User: The target is a bacterial Fido domain-containing protein.

Target sequence: MPVPWNADDPRDLALIEANLRRVLRAIVQQAPLRDPPSVALAQGWHREIYRDVELPVSYYAGEIRDSDPDFPELFGYEVAVGSSPGVPSRHVPGQLERFERLMVEAVGRLDPIVSVGEKPTQPGMLHSVLTLCAISHGEWVRIHPFANGNGRTARLWANGCALRYGLPPFVRLRPRPAGDAYGSAAADSMRGDHRGW

Starting nanobody, numbered sequentially along the chain: QVQLVESGGGLVQPGGSLRLSCVDSRSNINRISMNWYRQAPGKERELVAALRAGVFPDYADSVKGRFTISRDNAKNTVYLQMRDLKPEDTAVYYCNLEFSSPRRDNPWGQGTQVTVSS

Structure prediction before any mutation:
Amino acid sequence: MPVPWNADDPRDLALIEANLRRVLRAIVQQAPLRDPPSVALAQGWHREIYRDVELPVSYYAGEIRDSDPDFPELFGYEVAVGSSPGVPSRHVPGQLERFERLMVEAVGRLDPIVSVGEKPTQPGMLHSVLTLCAISHGEWVRIHPFANGNGRTARLWANGCALRYGLPPFVRLRPRPAGDAYGSAAADSMRGDHRGW
Amino acid sequence: QVQLVESGGGLVQPGGSLRLSCVDSRSNINRISMNWYRQAPGKERELVAALRAGVFPDYADSVKGRFTISRDNAKNTVYLQMRDLKPEDTAVYYCNLEFSSPRRDNPWGQGTQVTVSS
Repeated sequence: MPVPWNADDPRDLALIEANLRRVLRAIVQQAPLRDPPSVALAQGWHREIYRDVELPVSYYAGEIRDSDPDFPELFGYEVAVGSSPGVPSRHVPGQLERFERLMVEAVGRLDPIVSVGEKPTQPGMLHSVLTLCAISHGEWVRIHPFANGNGRTARLWANGCALRYGLPPFVRLRPRPAGDAYGSAAADSMRGDHRGW
Repeated sequence: QVQLVESGGGLVQPGGSLRLSCVDSRSNINRISMNWYRQAPGKERELVAALRAGVFPDYADSVKGRFTISRDNAKNTVYLQMRDLKPEDTAVYYCNLEFSSPRRDNPWGQGTQVTVSS
């Protein structure tokens, strides 16, 4: 039986918020470098979000759900948002490789169009950047690669894409956005529908 | 096998600067952390700086504000820029990779000597 993790425990929220601010500051500082997006970097974000937080299993921060016997509490770990299941754990590594290729290809198309230090001033450029933000968020939510904290990491993907192209980090990191719209969009994304972002 | 090669040590006067390099011969340097340790004569090896996920630096209190850890992904290299060196910084400096898997060991290289002396 997998050990459950409550990543929204009110006793941890102040520390998680401070850690998220530090992670966002690092993303701001790194954005001009235009490094390739990577799953490994997002795993690092997740580790930093929960740094110094007492976890039920220490490697729940940063390690992905898979069949890897090195992480027995994550072996076969299945997740859901409400009744919407995440990608089955055995498929998470392959889906993350696909996600990484998608992100690398997308920035490869946008980087030549939006120069470092400039903003997407044309409506078509702005639309493409916002679409990337929405897809990066939605695909991460659909895959749901961690035992918990997937929403926070997905919001960092969206903010990272925004910052890469000169937009402010417009997706709120704390608390989870209010209202049923976010929950409905997350459930839709678990089914592969990202239009609600 | 992971191969780590440290370089850039030497003799320097107090207040001087050195930049240490650590080359990972493998193409992927996106580890859980890349670390610099040092060991002075008669002392235990101590963590000096860490670069978690390639972007989150952390430093021992004794070197904060003087040392900077950074990386160049194109060269598979992690750097330790040391400024305002003091005699107590005299040590052999080692780089180290931290992996998430408990079955993967990271060998220690021979290190690079840093001597801070008048």

Every structure and outcome here is a prediction, and none comes from a binding measurement.

What does the nanobody edit V55L do?

Expert: It is computed to be unfavorable. V55, in CDR2, rests against the target's Q30 and L41, while the leucine mutant has no reliably predicted pose. The longer side chain may fit poorly in this sequence context. The starting design remains the parent sequence.

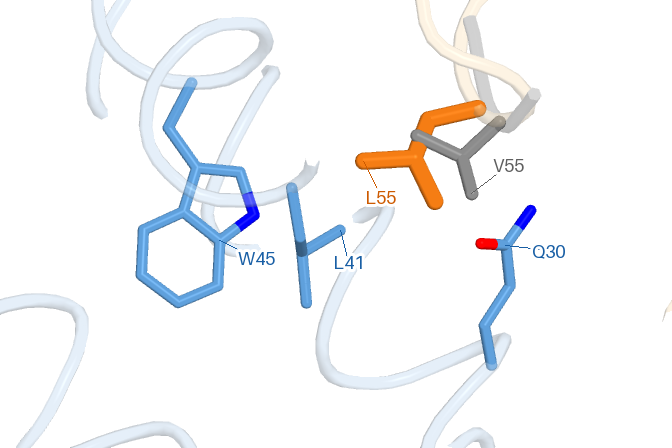
V55L near Q30, L41 and W45, with the old side chain in gray, the new one in orange and target residues in blue. The close-ups each come from a single predicted structure, whose polar contacts are dashed; the discussion ignores those that don't recur across predictions.

User: What about S100K, in CDR3?

Expert: This edit is computed to be strongly unfavorable. S100 hydrogen-bonds to E63 in a target loop. Lysine could in principle pair with that glutamate, but no dependable pose emerges, suggesting that a small side chain matters more here than a complementary charge.

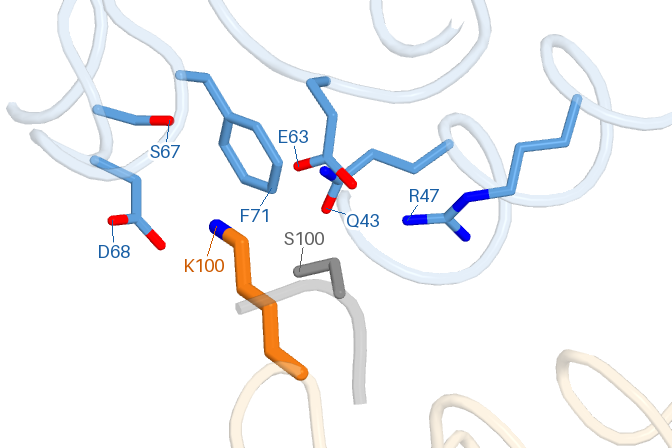
S100K with the target's Q43, R47, E63 and nearby loop residues.

User: And I32D together with V55H?

Expert: The pair is computed to be unfavorable. I32, in CDR1, lies against the target's R47, and V55 against its Q30 and L41. Both edits replace nonpolar packing groups with polar ones, and the binding mode becomes uncertain. Either could be responsible.

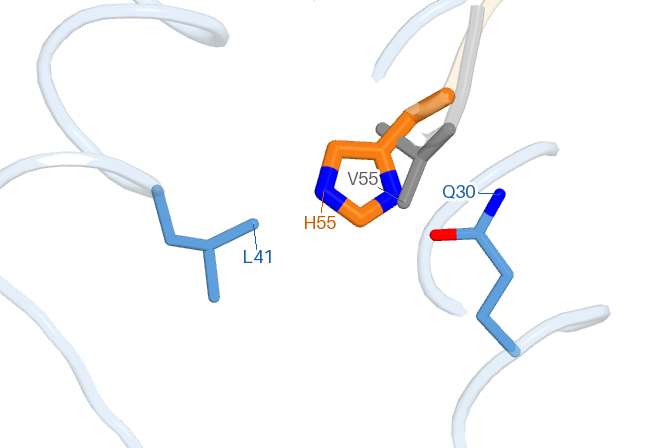
V55H beside the target's Q30 and L41.

User: How do P102T and R103G fare together?

Expert: They are computed to be highly unfavorable. Both original CDR3 residues touch the target's D70, and R103 forms a salt bridge with it. The mutant cannot be placed with confidence. Losing that positive charge and loosening the loop are both plausible causes.

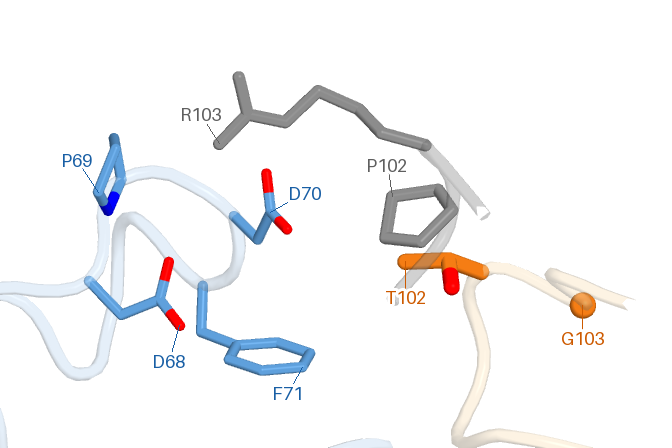
P102T and R103G laid onto the earlier design's pose, near target residues D68 to F71.

User: What if the only edit is P102Y?

Expert: That is also computed to be strongly unfavorable, with no clear pose. A bulky, aromatic residue replaces the compact proline that sits against the target's D70. Proline restricts the backbone, so it may help hold CDR3 in a suitable shape.

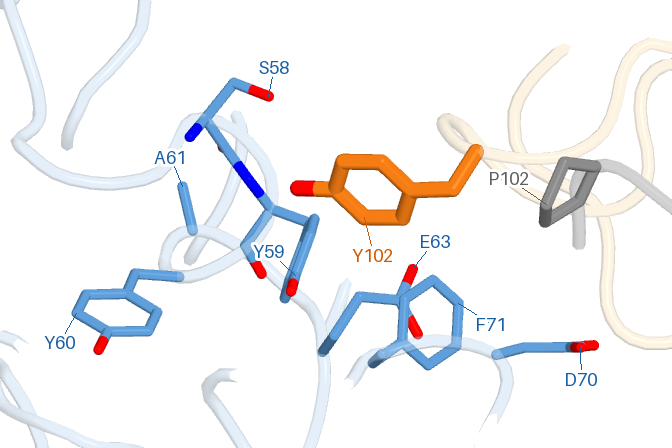
P102Y laid onto the earlier design's pose, with target residues including Y59, E63, D70 and F71.

User: What happens with F56N and S101L?

Expert: The combination is computed to be very unfavorable. F56 covers the target's V23, A26, W45 and E48, a largely nonpolar helical patch, while S101 hydrogen-bonds to its D70. The edits remove an aromatic ring and a hydroxyl at once, so the loss of a trustworthy pose cannot be assigned to either.

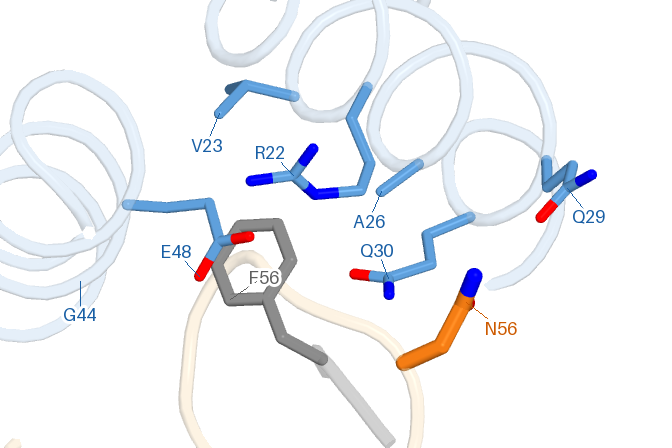
F56N among target residues including R22, V23, A26 and E48.

User: How about reversing a CDR2 charge with R52D?

Expert: The reversal is computed to be unfavorable. R52 forms a salt bridge with the target's E48 and leans on its R51, despite the like charges of R22 and R51. D52 pairs with the target's R47 instead, and the nanobody shifts. Its A53, F56 and S100 gain packing, but the I32 contact with R47, the V55 contact with L41 and the S100 bond to E63 disappear. The new salt bridge apparently does not repay those losses.

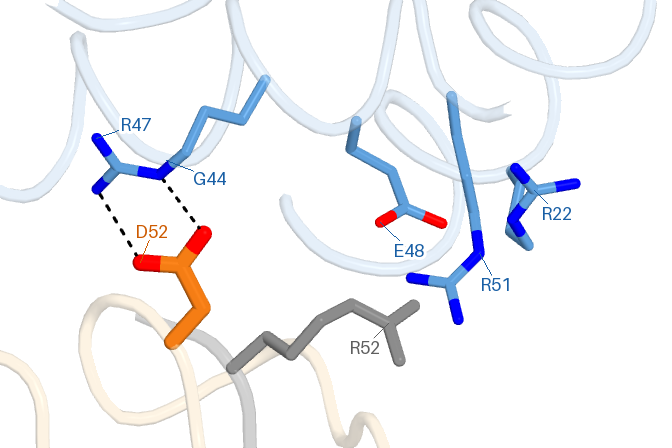
R52D with the target's R22, G44, R47, E48 and R51.

User: What does A53N do?

Expert: It is computed to be favorable, and this mutant becomes the parent sequence. A53 sits against G44 in a target helix. Asparagine keeps that contact and adds a hydrogen bond to the target's R47. That bond probably outweighs the packing lost between the nanobody's V55 and the target's L41, and between F56 and W45.

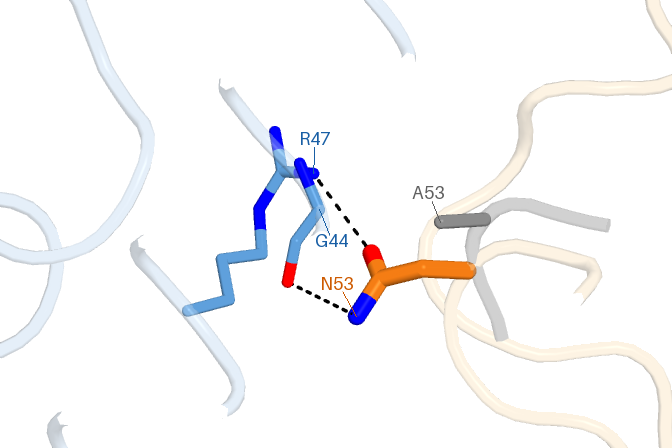
A53N beside the target's G44 and R47.

User: And N53Y with S101R?

Expert: Together they are computed to be strongly unfavorable. Large side chains replace two small hydrogen-bonding residues, N53 at the target's R47 and S101 at its D70, and the prediction settles on no convincing pose. Crowding at either site could explain this.

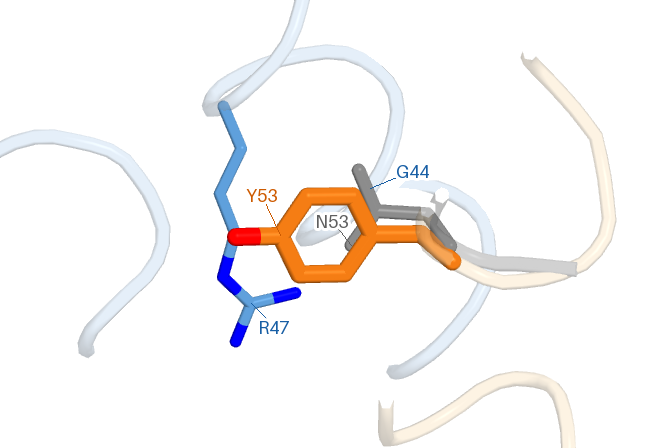
N53Y laid onto the earlier design's pose, next to the target's G44 and R47.

User: What is the effect of D58Y, in CDR2?

Expert: The effect is computed to be unfavorable. D58 forms a salt bridge with the target's R51, whereas tyrosine finds no lasting contact. F56 regains the target's W45, but R52 loses its salt bridge to E48 while moving away from R22. The disturbance to this cluster of charges is a likely cause.

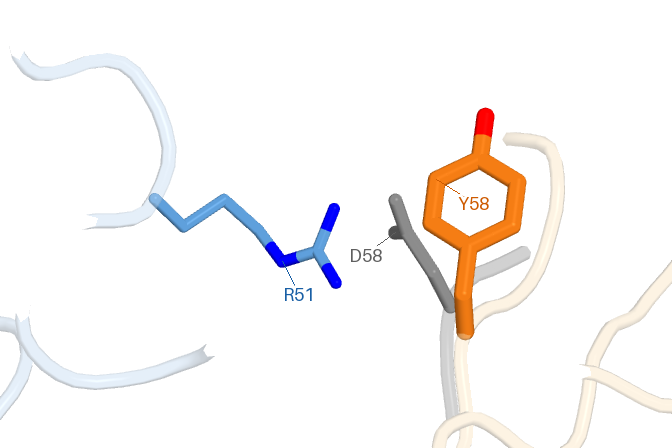
D58Y near the target's R51.

User: What about F56I?

Expert: This one is computed to be roughly neutral, so the parent sequence stays. F56 touches the target's V23, A26 and E48, while isoleucine touches R22 and E48 in a shifted pose. N53 moves its hydrogen bond from the target's R47 to E48, the V55 backbone bonds to Q30, and D58 loses its salt bridge. The gains seem to balance the losses, so an aromatic ring appears optional.

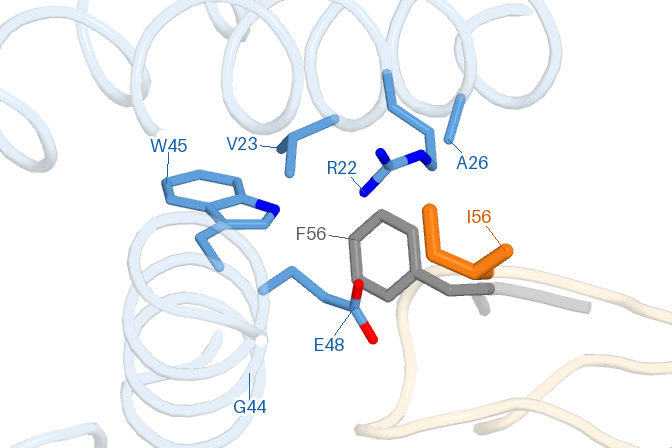
F56I with target residues including R22, V23, A26 and E48.

User: What if V55L is combined with F99L?

Expert: This pair is computed to be strongly favorable and gives the new parent sequence, which also retains A53N. V55 only grazes the target's A26, Q30 and L41, but L55 settles against A26 and W45, good nonpolar partners for leucine. The nanobody's N30 gains hydrogen bonds to the target's R47 and E63, and R52 now packs against E48, although the D58 salt bridge is lost.

Position 99, in CDR3, makes no persistent target contact with either side chain, so any effect there is presumably indirect. Since V55L alone is unfavorable in the starting design, the gain may depend on F99L, N53 or both.

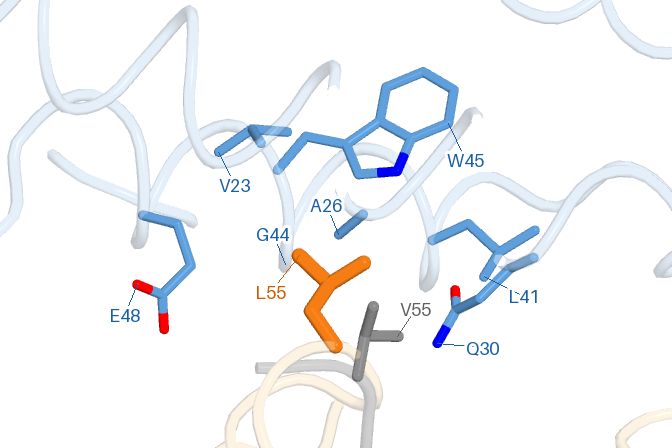
V55L among target residues including A26, Q30, L41 and W45.

User: How does S100Y fare?

Expert: It is computed to be very unfavorable. Tyrosine lies against the target's Y59, E63 and F71, but gives up serine's hydrogen bond to E63. As with lysine, a large side chain seems a poor substitute for the small hydroxyl, even when it touches more of the target.

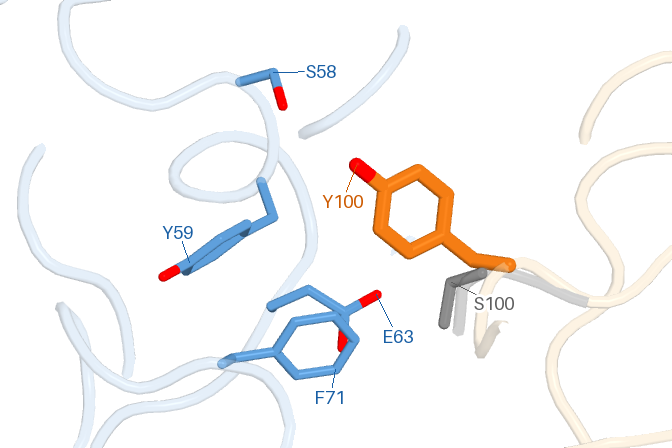
S100Y with the target's S58, Y59, E63 and F71.

User: And S101F?

Expert: The mutant is computed to be unfavorable. The hydrogen bond to the target's D70 is gone, and in a shifted pose phenylalanine reaches its V39, I64, P93, L96 and E97. I32 and N53 find new contacts, but N30 loses its bonds to the target's R47 and E63, and N53 its bond to R47. The ring's nonpolar packing seems to come at the cost of that polar network.

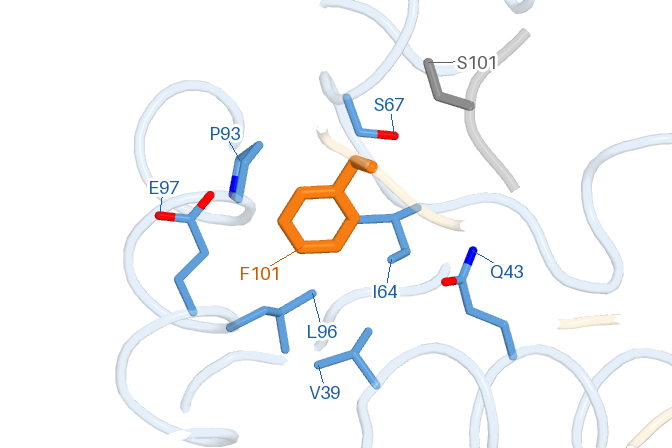
S101F, with the old binder laid onto the new pose, near target residues including V39, I64, P93 and L96.

User: What about S101D?

Expert: Aspartate, too, is computed to be unfavorable. It replaces serine's hydrogen bond to the target's D70 with a negative charge close to both D68 and D70, so repulsion is the likely explanation.

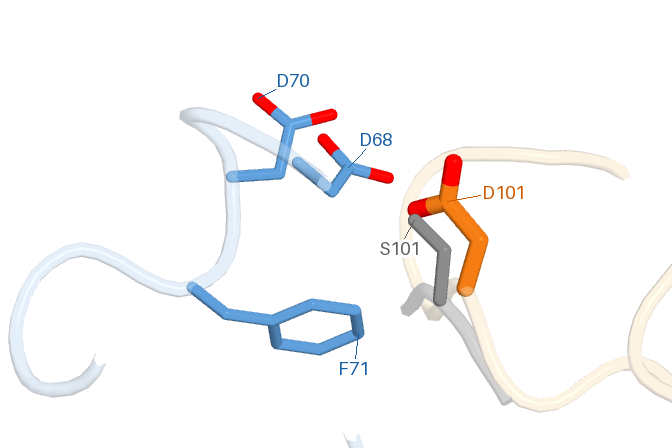
S101D beside the target's D68, D70 and F71.

User: What do R52Q and F56R do together?

Expert: They are computed to be highly unfavorable, and the pose is left unresolved. R52Q removes the salt bridge to the target's E48. F56R puts a positive charge where the ring meets the target's R22, V23, A26 and E48. Either edit could upset the fit.

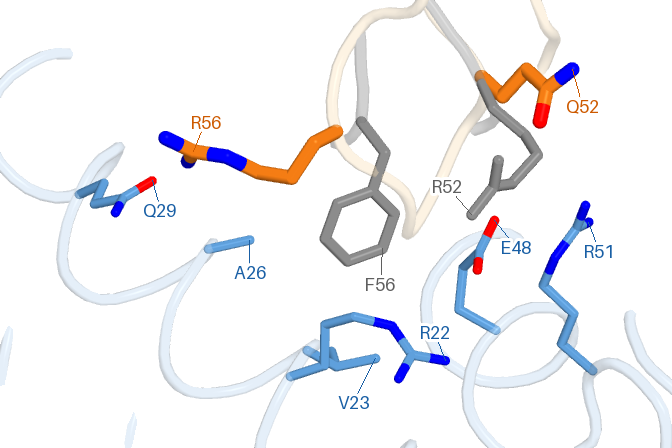
F56R and R52Q laid onto the earlier design's pose, with target residues including R22, A26, E48 and R51.

User: And R31N, in CDR1?

Expert: That edit is computed to be strongly unfavorable. R31 only brushes the target's R47, and asparagine touches A40 instead. Its neighbors lose more: N30 no longer bonds to the target's R47 or E63, and I32 leaves R47. R31 may therefore help position CDR1 despite making little contact itself.

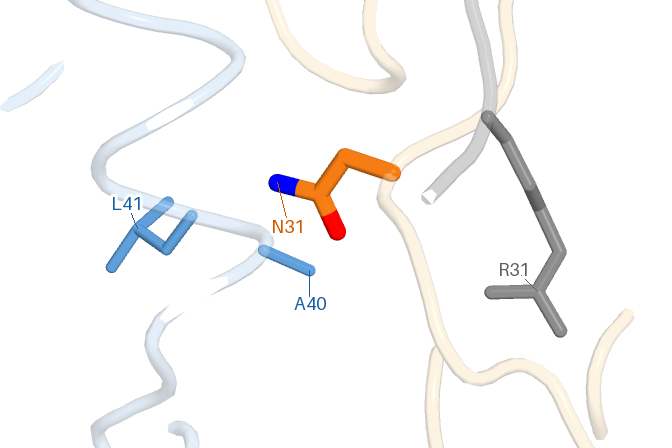
R31N near the target's A40 and L41.

User: Which design comes out best, and what does this target want from a binder?

Expert: The best design carries A53N, V55L and F99L. It is computed to be far more favorable than the start, with a confidently predicted interface.

Final sequence: QVQLVESGGGLVQPGGSLRLSCVDSRSNINRISMNWYRQAPGKERELVAALRNGLFPDYADSVKGRFTISRDNAKNTVYLQMRDLKPEDTAVYYCNLELSSPRRDNPWGQGTQVTVSS

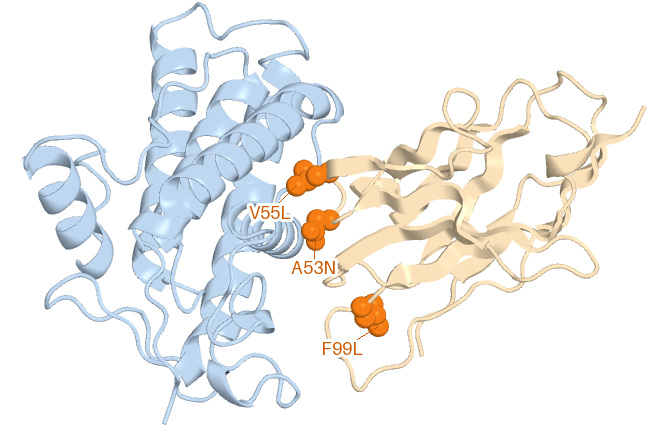
The final complex, with the target in pale blue, the binder in pale orange and side chains that differ from the start as orange spheres.

On the target's helices, the predictions favor nonpolar side chains at nanobody positions 55 and 56. L55 covers A26 and W45, though it is favored only alongside N53 and L99, and phenylalanine or isoleucine serves at 56. Nearby, they favor a positive R52 facing the target's E48 and a small polar N53 bonding to R47 and E48. In CDR1, N30 bridges the target's R47 and E63, with R31 and I32 retained beside it. The framework adds R71 against the target's Q30 and D35, and A74 against P36, though neither position is varied.

At the target's acidic loop, the predictions favor serines at 100 and 101, bonding to E63 and D70, followed by P102 against F71 and R103 against D70. They disfavor bulky side chains at 100 to 102, negative charge at 52 or 101, asparagine at 31 and tyrosine at 58. Added packing generally does not pay when it displaces the hydrogen bonds to the target's R47, E63 and D70.